The surface we are looking at is mostly helical, a patch where methionine, leucine and valine side chains lie among polar and positively charged ones, with a little loop and strand alongside. It belongs to a bacterial SCP2 domain-containing protein, and the binder covering it is an antibody Fv.

Here is the target: MATHKAFTQEWLDAWKQKIAGSQEYKEIAKEWEGSVGLICNADPSKNIPNPVYLFTDYWHGDVRDFLVCDETKVQTAKFIMTGDYARWKQVAKKELDATKALMQGKLKLKGDLTYVVRNVKTINKVIDLLTEVQTVWPDDV

And here is the starting design: VH: QVQLVQSGAEVKKPGASVKVSCKAFGYTLTEYLMHWVRQAPGQGLEWVGWILPAEGETRYAQKFQGRVTMTRDTSISTAYMELSRLRSDDTAVYYCARLMVDEDGIGFDYWGQGTMVTVSS VL: DIQMTQSPSSVSASVGDRVTIACQASQSIREYVNWYQQRPGKAPQLLIYKASSLQSGVPSRFSGSGSGTDFTLTINSLQPEDFATYYCQQGYSLPATFGGGTKLEIK

The predicted pose of the binder on its target:
Amino acid sequence: MATHKAFTQEWLDAWKQKIAGSQEYKEIAKEWEGSVGLICNADPSKNIPNPVYLFTDYWHGDVRDFLVCDETKVQTAKFIMTGDYARWKQVAKKELDATKALMQGKLKLKGDLTYVVRNVKTINKVIDLLTEVQTVWPDDV
Amino acid sequence: QVQLVQSGAEVKKPGASVKVSCKAFGYTLTEYLMHWVRQAPGQGLEWVGWILPAEGETRYAQKFQGRVTMTRDTSISTAYMELSRLRSDDTAVYYCARLMVDEDGIGFDYWGQGTMVTVSS
Amino acid sequence: DIQMTQSPSSVSASVGDRVTIACQASQSIREYVNWYQQRPGKAPQLLIYKASSLQSGVPSRFSGSGSGTDFTLTINSLQPEDFATYYCQQGYSLPATFGGGTKLEIK
Repeated sequence: MATHKAFTQEWLDAWKQKIAGSQEYKEIAKEWEGSVGLICNADPSKNIPNPVYLFTDYWHGDVRDFLVCDETKVQTAKFIMTGDYARWKQVAKKELDATKALMQGKLKLKGDLTYVVRNVKTINKVIDLLTEVQTVWPDDV
Repeated sequence: QVQLVQSGAEVKKPGASVKVSCKAFGYTLTEYLMHWVRQAPGQGLEWVGWILPAEGETRYAQKFQGRVTMTRDTSISTAYMELSRLRSDDTAVYYCARLMVDEDGIGFDYWGQGTMVTVSS
Repeated sequence: DIQMTQSPSSVSASVGDRVTIACQASQSIREYVNWYQQRPGKAPQLLIYKASSLQSGVPSRFSGSGSGTDFTLTINSLQPEDFATYYCQQGYSLPATFGGGTKLEIK
């Protein structure tokens, strides 16, 4: 059982493999079109000295590039979600629903909110599959 | 008990502006999108736009772009819609409506009582 | 914009009747249709969301069905309080668009 450090390419690849191997995801996400950029703000007190930029790409039940990247690349995503580490950790642990976090201003969205809202089931499935990745979080060490 | 209470009826001349308020009771304003919908006399329902009260971010129907401004004051749990350069075909009842969003569904679950705006010379 | 076409535009019916109202989208909106009831002089009230889910407090005589482009609202055993105007609404894309309404009148 491999353990992966959060926000590394290895961790992101493990997450991609969980999604790609899910037949349930393929059915739920068959209408989804577009990439999702994730931005975790810097928090030196949590061992995150610089912002983290993740690019994840989804297309009709498939997954494409999943990349640890820079700001220029993440800004090419169709949807960009930005938030503090504490909020991202809560979402990743299923302690905070991602769509509710957007409504409450705990995460910020650049992109079509109506599209995100009508695809809550797809978003939740992608996060459920992240919980299957054995993860070491920055503040665990 | 969720309730949305709107400001009273307005009579305006063409070219004027109107600002309608919508005060939220029984829930935290910043937890839900607020939508505005209008209904001309004897006509159907027409979407105007939404505001995300937590951030102040807005989205407007193309027809109203440049004439509508949606704002809020979270300290008094109130959303606002302002429509400028009024014309006679803006005569309508204006409703605020809360968007309920979760895995079980999407809908406008609570509506204000409506604010009649009459535009006549 | 996605057009929502409602039919019929009006219905005359008696207490106890069964009424079906149709709504058709100009393109697939999957299950993203809502139904509202509006009594004269009142704000709309949500009846059904996401095609078939009843809003809390809505009587079980109301039901909804459909997916893709074709949707129905059914009212079984009409009651006096059901005589109102009914609207469908798509929440698939902006701008949110409503059907033209169906006025349900007492016969």

The structures and binding effects are all model predictions, so experiments might tell a different story. Antibody residues carry H: for the heavy chain or L: for the light chain, target residues have no prefix, and numbering runs sequentially along each chain. Each mutant is made from, and compared with, the working design, meaning the best so far.

We begin with H:D102->T/L:Y32->W, and predicted affinity is far higher. The starting design cannot be placed reliably on the target, but this mutant can. The tryptophan in CDR-L1 lies against R118, and the threonine in CDR-H3 just grazes V120. An indole ring suits an arginine, and shedding a charge beside a valine may help, but we cannot divide the credit. Both edits go into the working design.

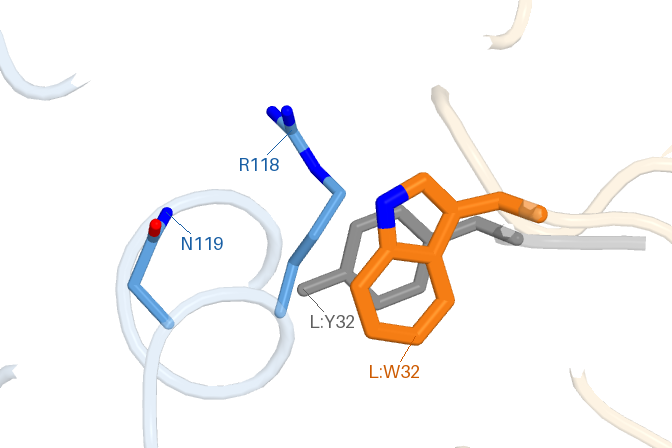
L:Y32->W near target R118 and N119, with the old side chain in gray, the new one in orange and target residues in blue. In every panel, a dashed line is a polar contact in that particular model; the text follows the consensus of the predictions, so the two can differ.

Next comes H:E103->Q in CDR-H3, which scores far below the working design. The glutamate rests against K121 and N124 and hydrogen-bonds to N124, while with glutamine the binding geometry becomes uncertain. Glutamine has nearly the same shape and can still form hydrogen bonds, so the likely loss is the negative charge beside K121.

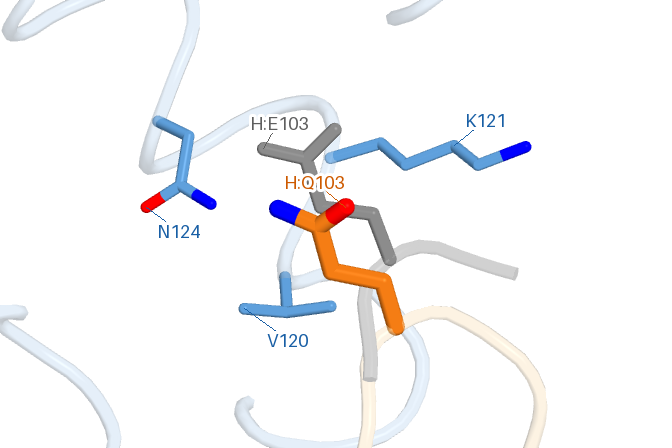
H:E103->Q, shown with target V120, K121 and N124.

With H:A54->G/L:Y92->G, predicted binding is much weaker. The alanine in CDR-H2 meets Q104, and the tyrosine in CDR-L3 leans on R118 while its backbone hydrogen-bonds to that arginine. The mutant has no dependable placement. Two glycines remove packing surface and may loosen both loops, though either edit could account for most of the damage.

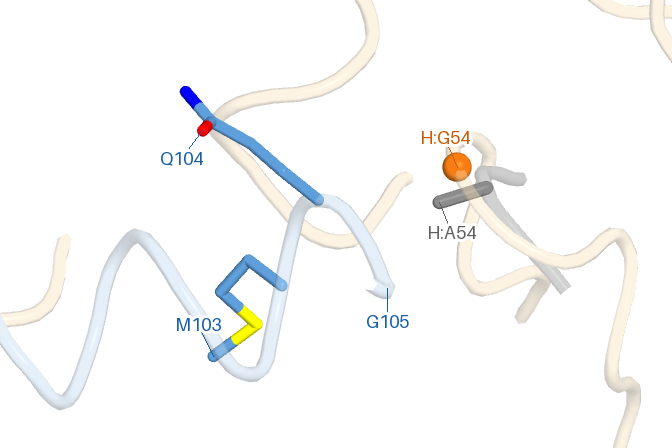
H:A54->G beside target M103, Q104 and G105.

The mutant H:L52->I/H:V101->I has lower predicted affinity. In the working design, H:L52 of CDR-H2 sits against M103 and H:V101 of CDR-H3 against V117. Both edits preserve hydrophobic character, so shape is the probable issue: one moves a branch point and the other adds a carbon. The modelled complex is too uncertain to tell us which matters.

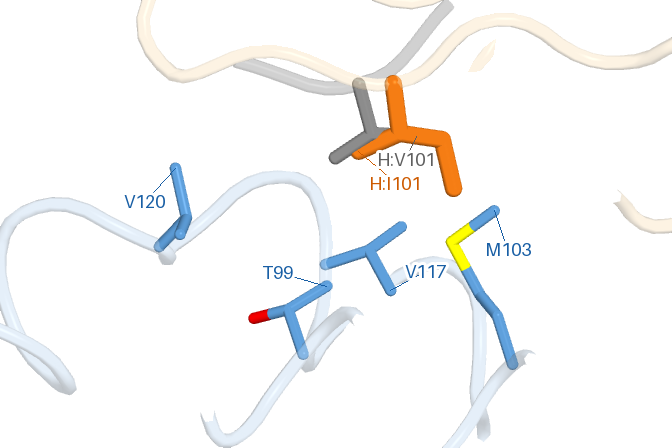
H:V101->I among target T99, M103, V117 and V120.

Now take L:Y92->T alone. Predicted binding is far weaker, and the antibody no longer settles into a clear position. Threonine has the backbone atoms needed for the hydrogen bond to R118, but no ring to lay against the arginine. That suggests the tyrosine side chain itself matters, through packing or by supporting the shape of the loop.

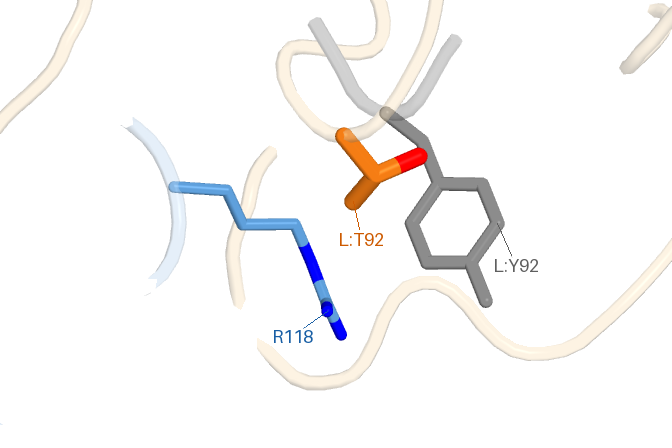
L:Y92->T next to target R118.

H:L52->F scores far below the working design. Leucine gives a flexible aliphatic contact with M103, and with phenylalanine no trustworthy arrangement emerges. Aromatic rings often pair well with methionine, so the trouble is perhaps that a broad, rigid ring does not fit this particular space.

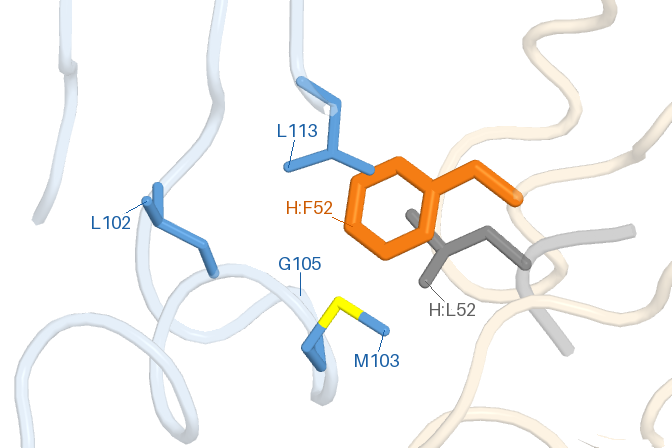
H:L52->F with target L102, M103, G105 and L113.

What about H:E103->D? Predicted affinity is much lower, and the contacts with K121 and N124 give way to an unresolved complex. Aspartate keeps the charge but is one methylene shorter, whereas glutamine keeps the length without the charge. Together they suggest that this position needs both charge and reach.

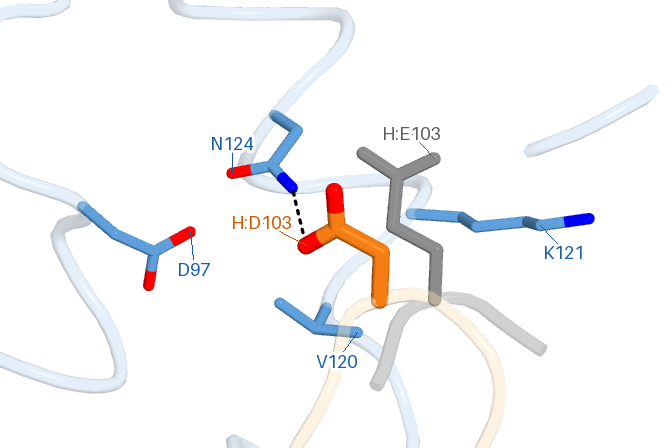
H:E103->D alongside target D97, V120, K121 and N124.

Moving to CDR-H1, H:T30->V/H:L33->F gives weaker predicted binding. H:T30 only brushes M103 and Q104, while H:L33 nestles against M103 and L113. Crowding by the larger ring is plausible, but the mutant's placement is unreliable and the valine could also contribute. The working design stays as it is.

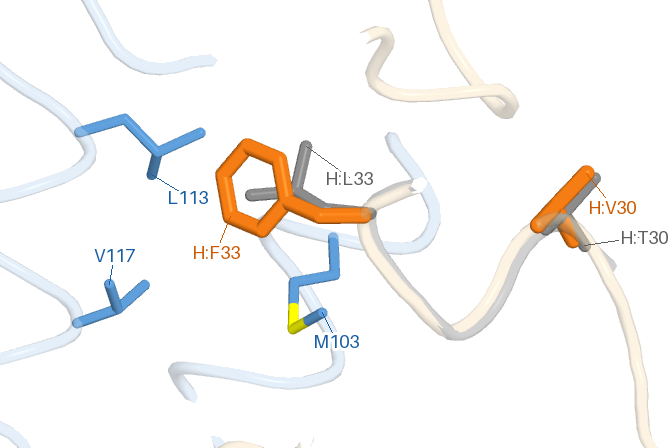
H:T30->V/H:L33->F near target M103, L113 and V117.

In the same loop, H:E31->D makes predicted binding far stronger. Where glutamate simply lies against Q104, aspartate forms a hydrogen bond to it. Contacts also appear elsewhere: H:V101 meets T99, H:I106 meets V117, and L:R30 hydrogen-bonds to the backbone of the target's E31. The shorter side chain may put its carboxylate at a better distance from the glutamine amide, letting the whole antibody sit more snugly. We carry this edit forward.

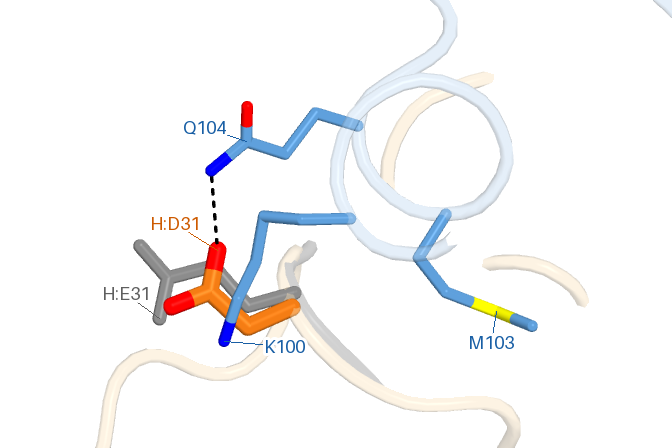
H:E31->D beside target K100, M103 and Q104.

For H:V101->N, predicted affinity is far lower. Valine is now in contact with both T99 and V117, and with asparagine there is no well-defined complex. The two residues are similar in size, so a reasonable inference is that a polar amide is costly to bury against this largely nonpolar spot.

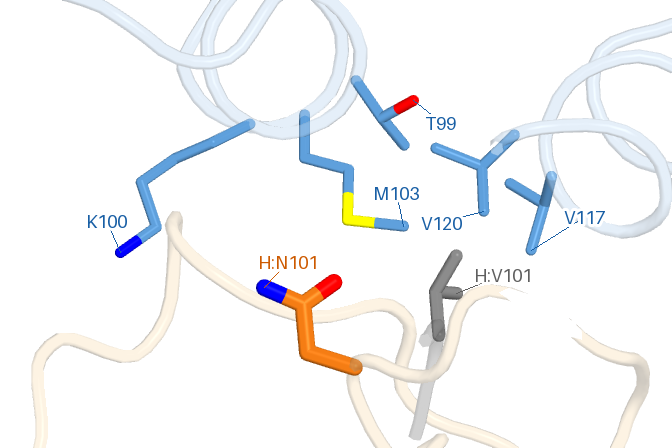
H:V101->N among target T99, K100, M103, V117 and V120.

L:R30->P, in CDR-L1, scores about level with the working design. The arginine lies against the target's E31, forming a salt bridge and a hydrogen bond to its backbone, while proline hardly reaches it. However, the arginine also sits close to the positive R118, so lost attraction and relieved repulsion may roughly cancel. The working design keeps its arginine.

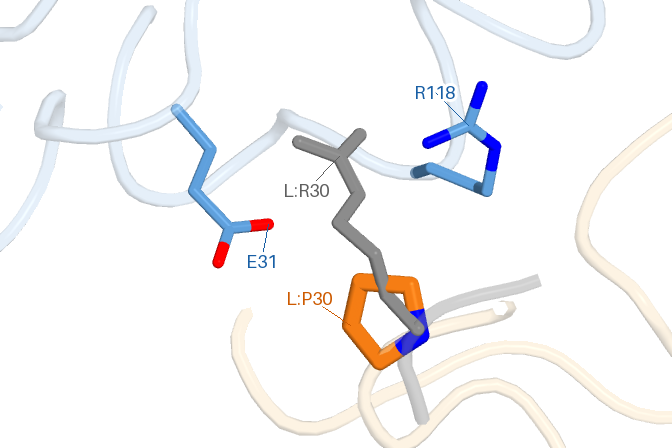
L:R30->P with target E31 and R118.

Predicted binding for H:T30->F/H:A54->Y is much weaker. The phenylalanine skims M103 and Q104 just as threonine does, and the tyrosine keeps alanine's contact with Q104 while adding G105. Across the interface, L:R30 loses its hydrogen bond to the target backbone. These contacts do not readily explain so large a drop, although the added bulk may shift how the antibody sits.

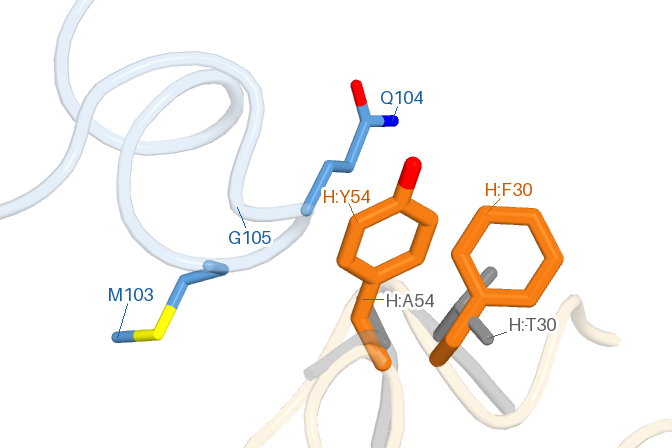
H:T30->F/H:A54->Y near target M103, Q104 and G105.

The mutant H:Y32->F/L:Y92->S scores far below the working design. In CDR-H1, either ring makes only glancing contact with M103. In CDR-L3, serine retains the backbone hydrogen bond to R118 but gives up the packing. The contacts of H:V101 with T99 and H:I106 with V117 also disappear, as does the hydrogen bond from L:R30 to the target backbone. This fits a need for the ring at L:Y92, though the heavy-chain edit may share the blame.

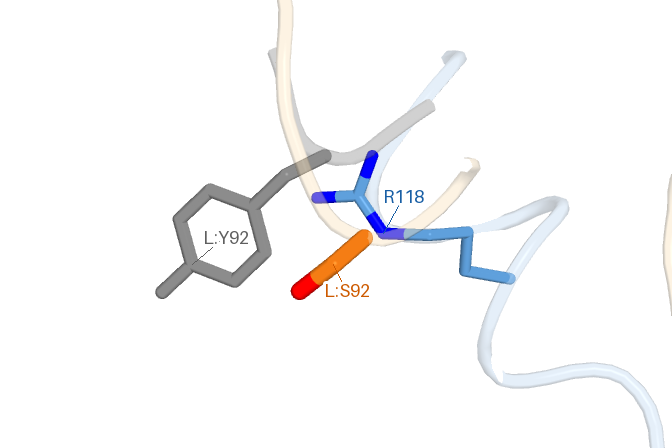
L:Y92->S beside target R118.

With H:D31->Y/L:S93->L, predicted affinity is much lower. Tyrosine still touches Q104 but lacks aspartate's hydrogen bond. In CDR-L3, leucine trades a faint contact with T114 for equally faint ones with D112 and R118. Meanwhile H:V101 leaves T99, and L:R30 loses both its salt bridge and its hydrogen bond with the target's E31. The result is consistent with a valuable bond to Q104, but the paired edits prevent a clean assignment.

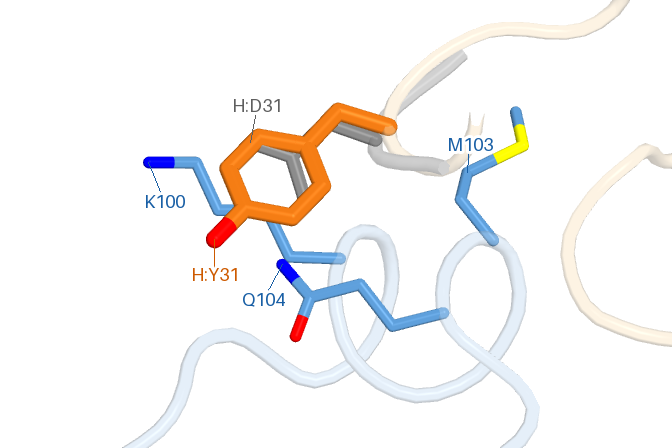
H:D31->Y with target K100, M103 and Q104.

L:G91->A/L:A96->F, both in CDR-L3, gives stronger predicted binding. The new alanine, like the glycine, only grazes T114 and R118. L:A96 has no consistent target contact, whereas phenylalanine reaches across to rest on T114. The hydrogen bond from L:R30 to the target backbone is lost. Filling space beside T114 is a plausible source of the gain, though replacing glycine could also steady the loop. Both edits join the working design.

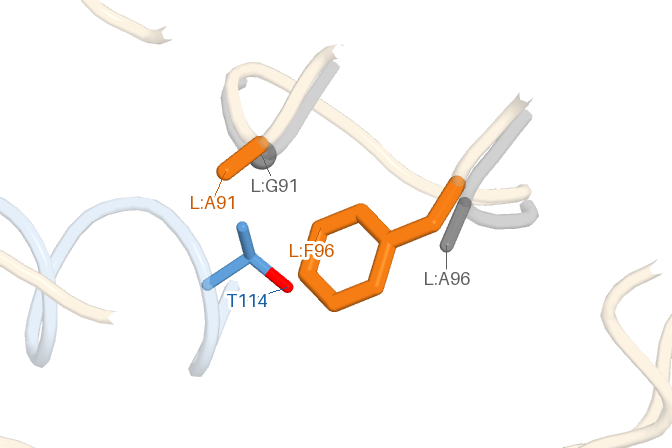
L:G91->A/L:A96->F next to target T114.

L:W32->G leaves predicted affinity essentially unchanged. Tryptophan lies against R118, and glycine makes no lasting contact, so the contacts alone do not explain the tie. The ring appears dispensable in this background, which cautions us against crediting it for the first mutant's gain. The working design retains the tryptophan.

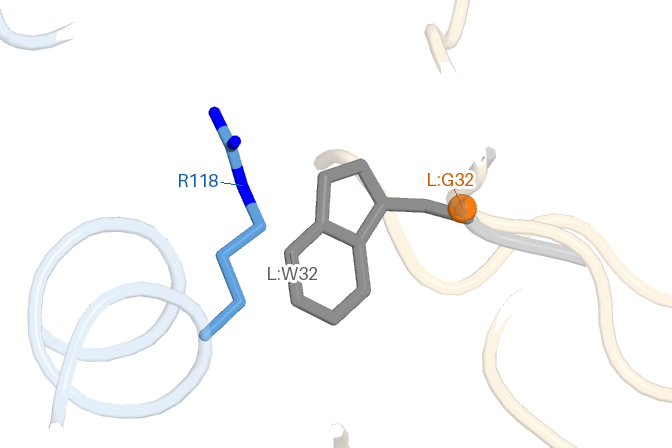
L:W32->G near target R118.

The best design overall therefore carries H:E31->D/H:D102->T/L:Y32->W/L:G91->A/L:A96->F. It scores far above the start, and its interface is modelled with confidence.

Its sequence is: VH: QVQLVQSGAEVKKPGASVKVSCKAFGYTLTDYLMHWVRQAPGQGLEWVGWILPAEGETRYAQKFQGRVTMTRDTSISTAYMELSRLRSDDTAVYYCARLMVTEDGIGFDYWGQGTMVTVSS VL: DIQMTQSPSSVSASVGDRVTIACQASQSIREWVNWYQQRPGKAPQLLIYKASSLQSGVPSRFSGSGSGTDFTLTINSLQPEDFATYYCQQAYSLPFTFGGGTKLEIK

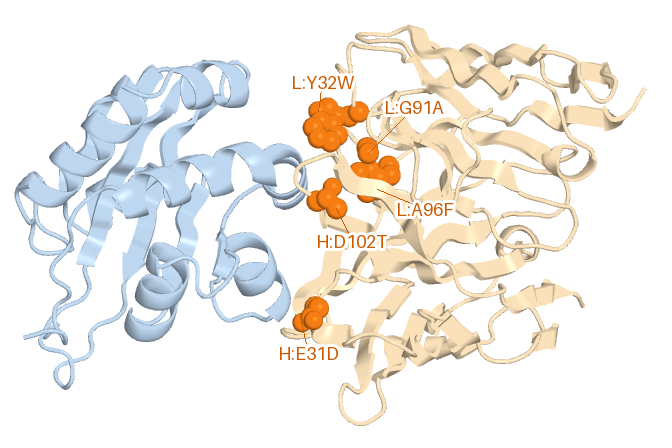
The whole final complex, with the target in pale blue, the binder in pale orange and side chains that differ from the start as orange spheres.

So what does this target want from a binder? The predictions favor modest aliphatic side chains over M103, L113 and V117, supplied by H:L33, H:L52 and H:V101, with H:W50 and H:I106 adding contacts that no mutant tests. Around that patch they favor two acids of different lengths: the short H:D31 to hydrogen-bond with Q104, and the longer H:E103 to reach K121 and N124. On the light chain they favor the aromatic L:Y92 against R118 and, as a pair, L:A91 and L:F96 beside T114. L:R30 and L:W32 touch the target, yet each can be replaced with little predicted effect.

They disfavor swapping the lengths of those two acids, neutralizing H:E103, putting a polar amide at H:V101 or shrinking L:Y92. They also argue against new aromatic bulk around M103 and Q104, most clearly at H:L52. On this surface, even a chemically conservative edit can change predicted binding greatly, so length and shape deserve as much attention as charge and polarity.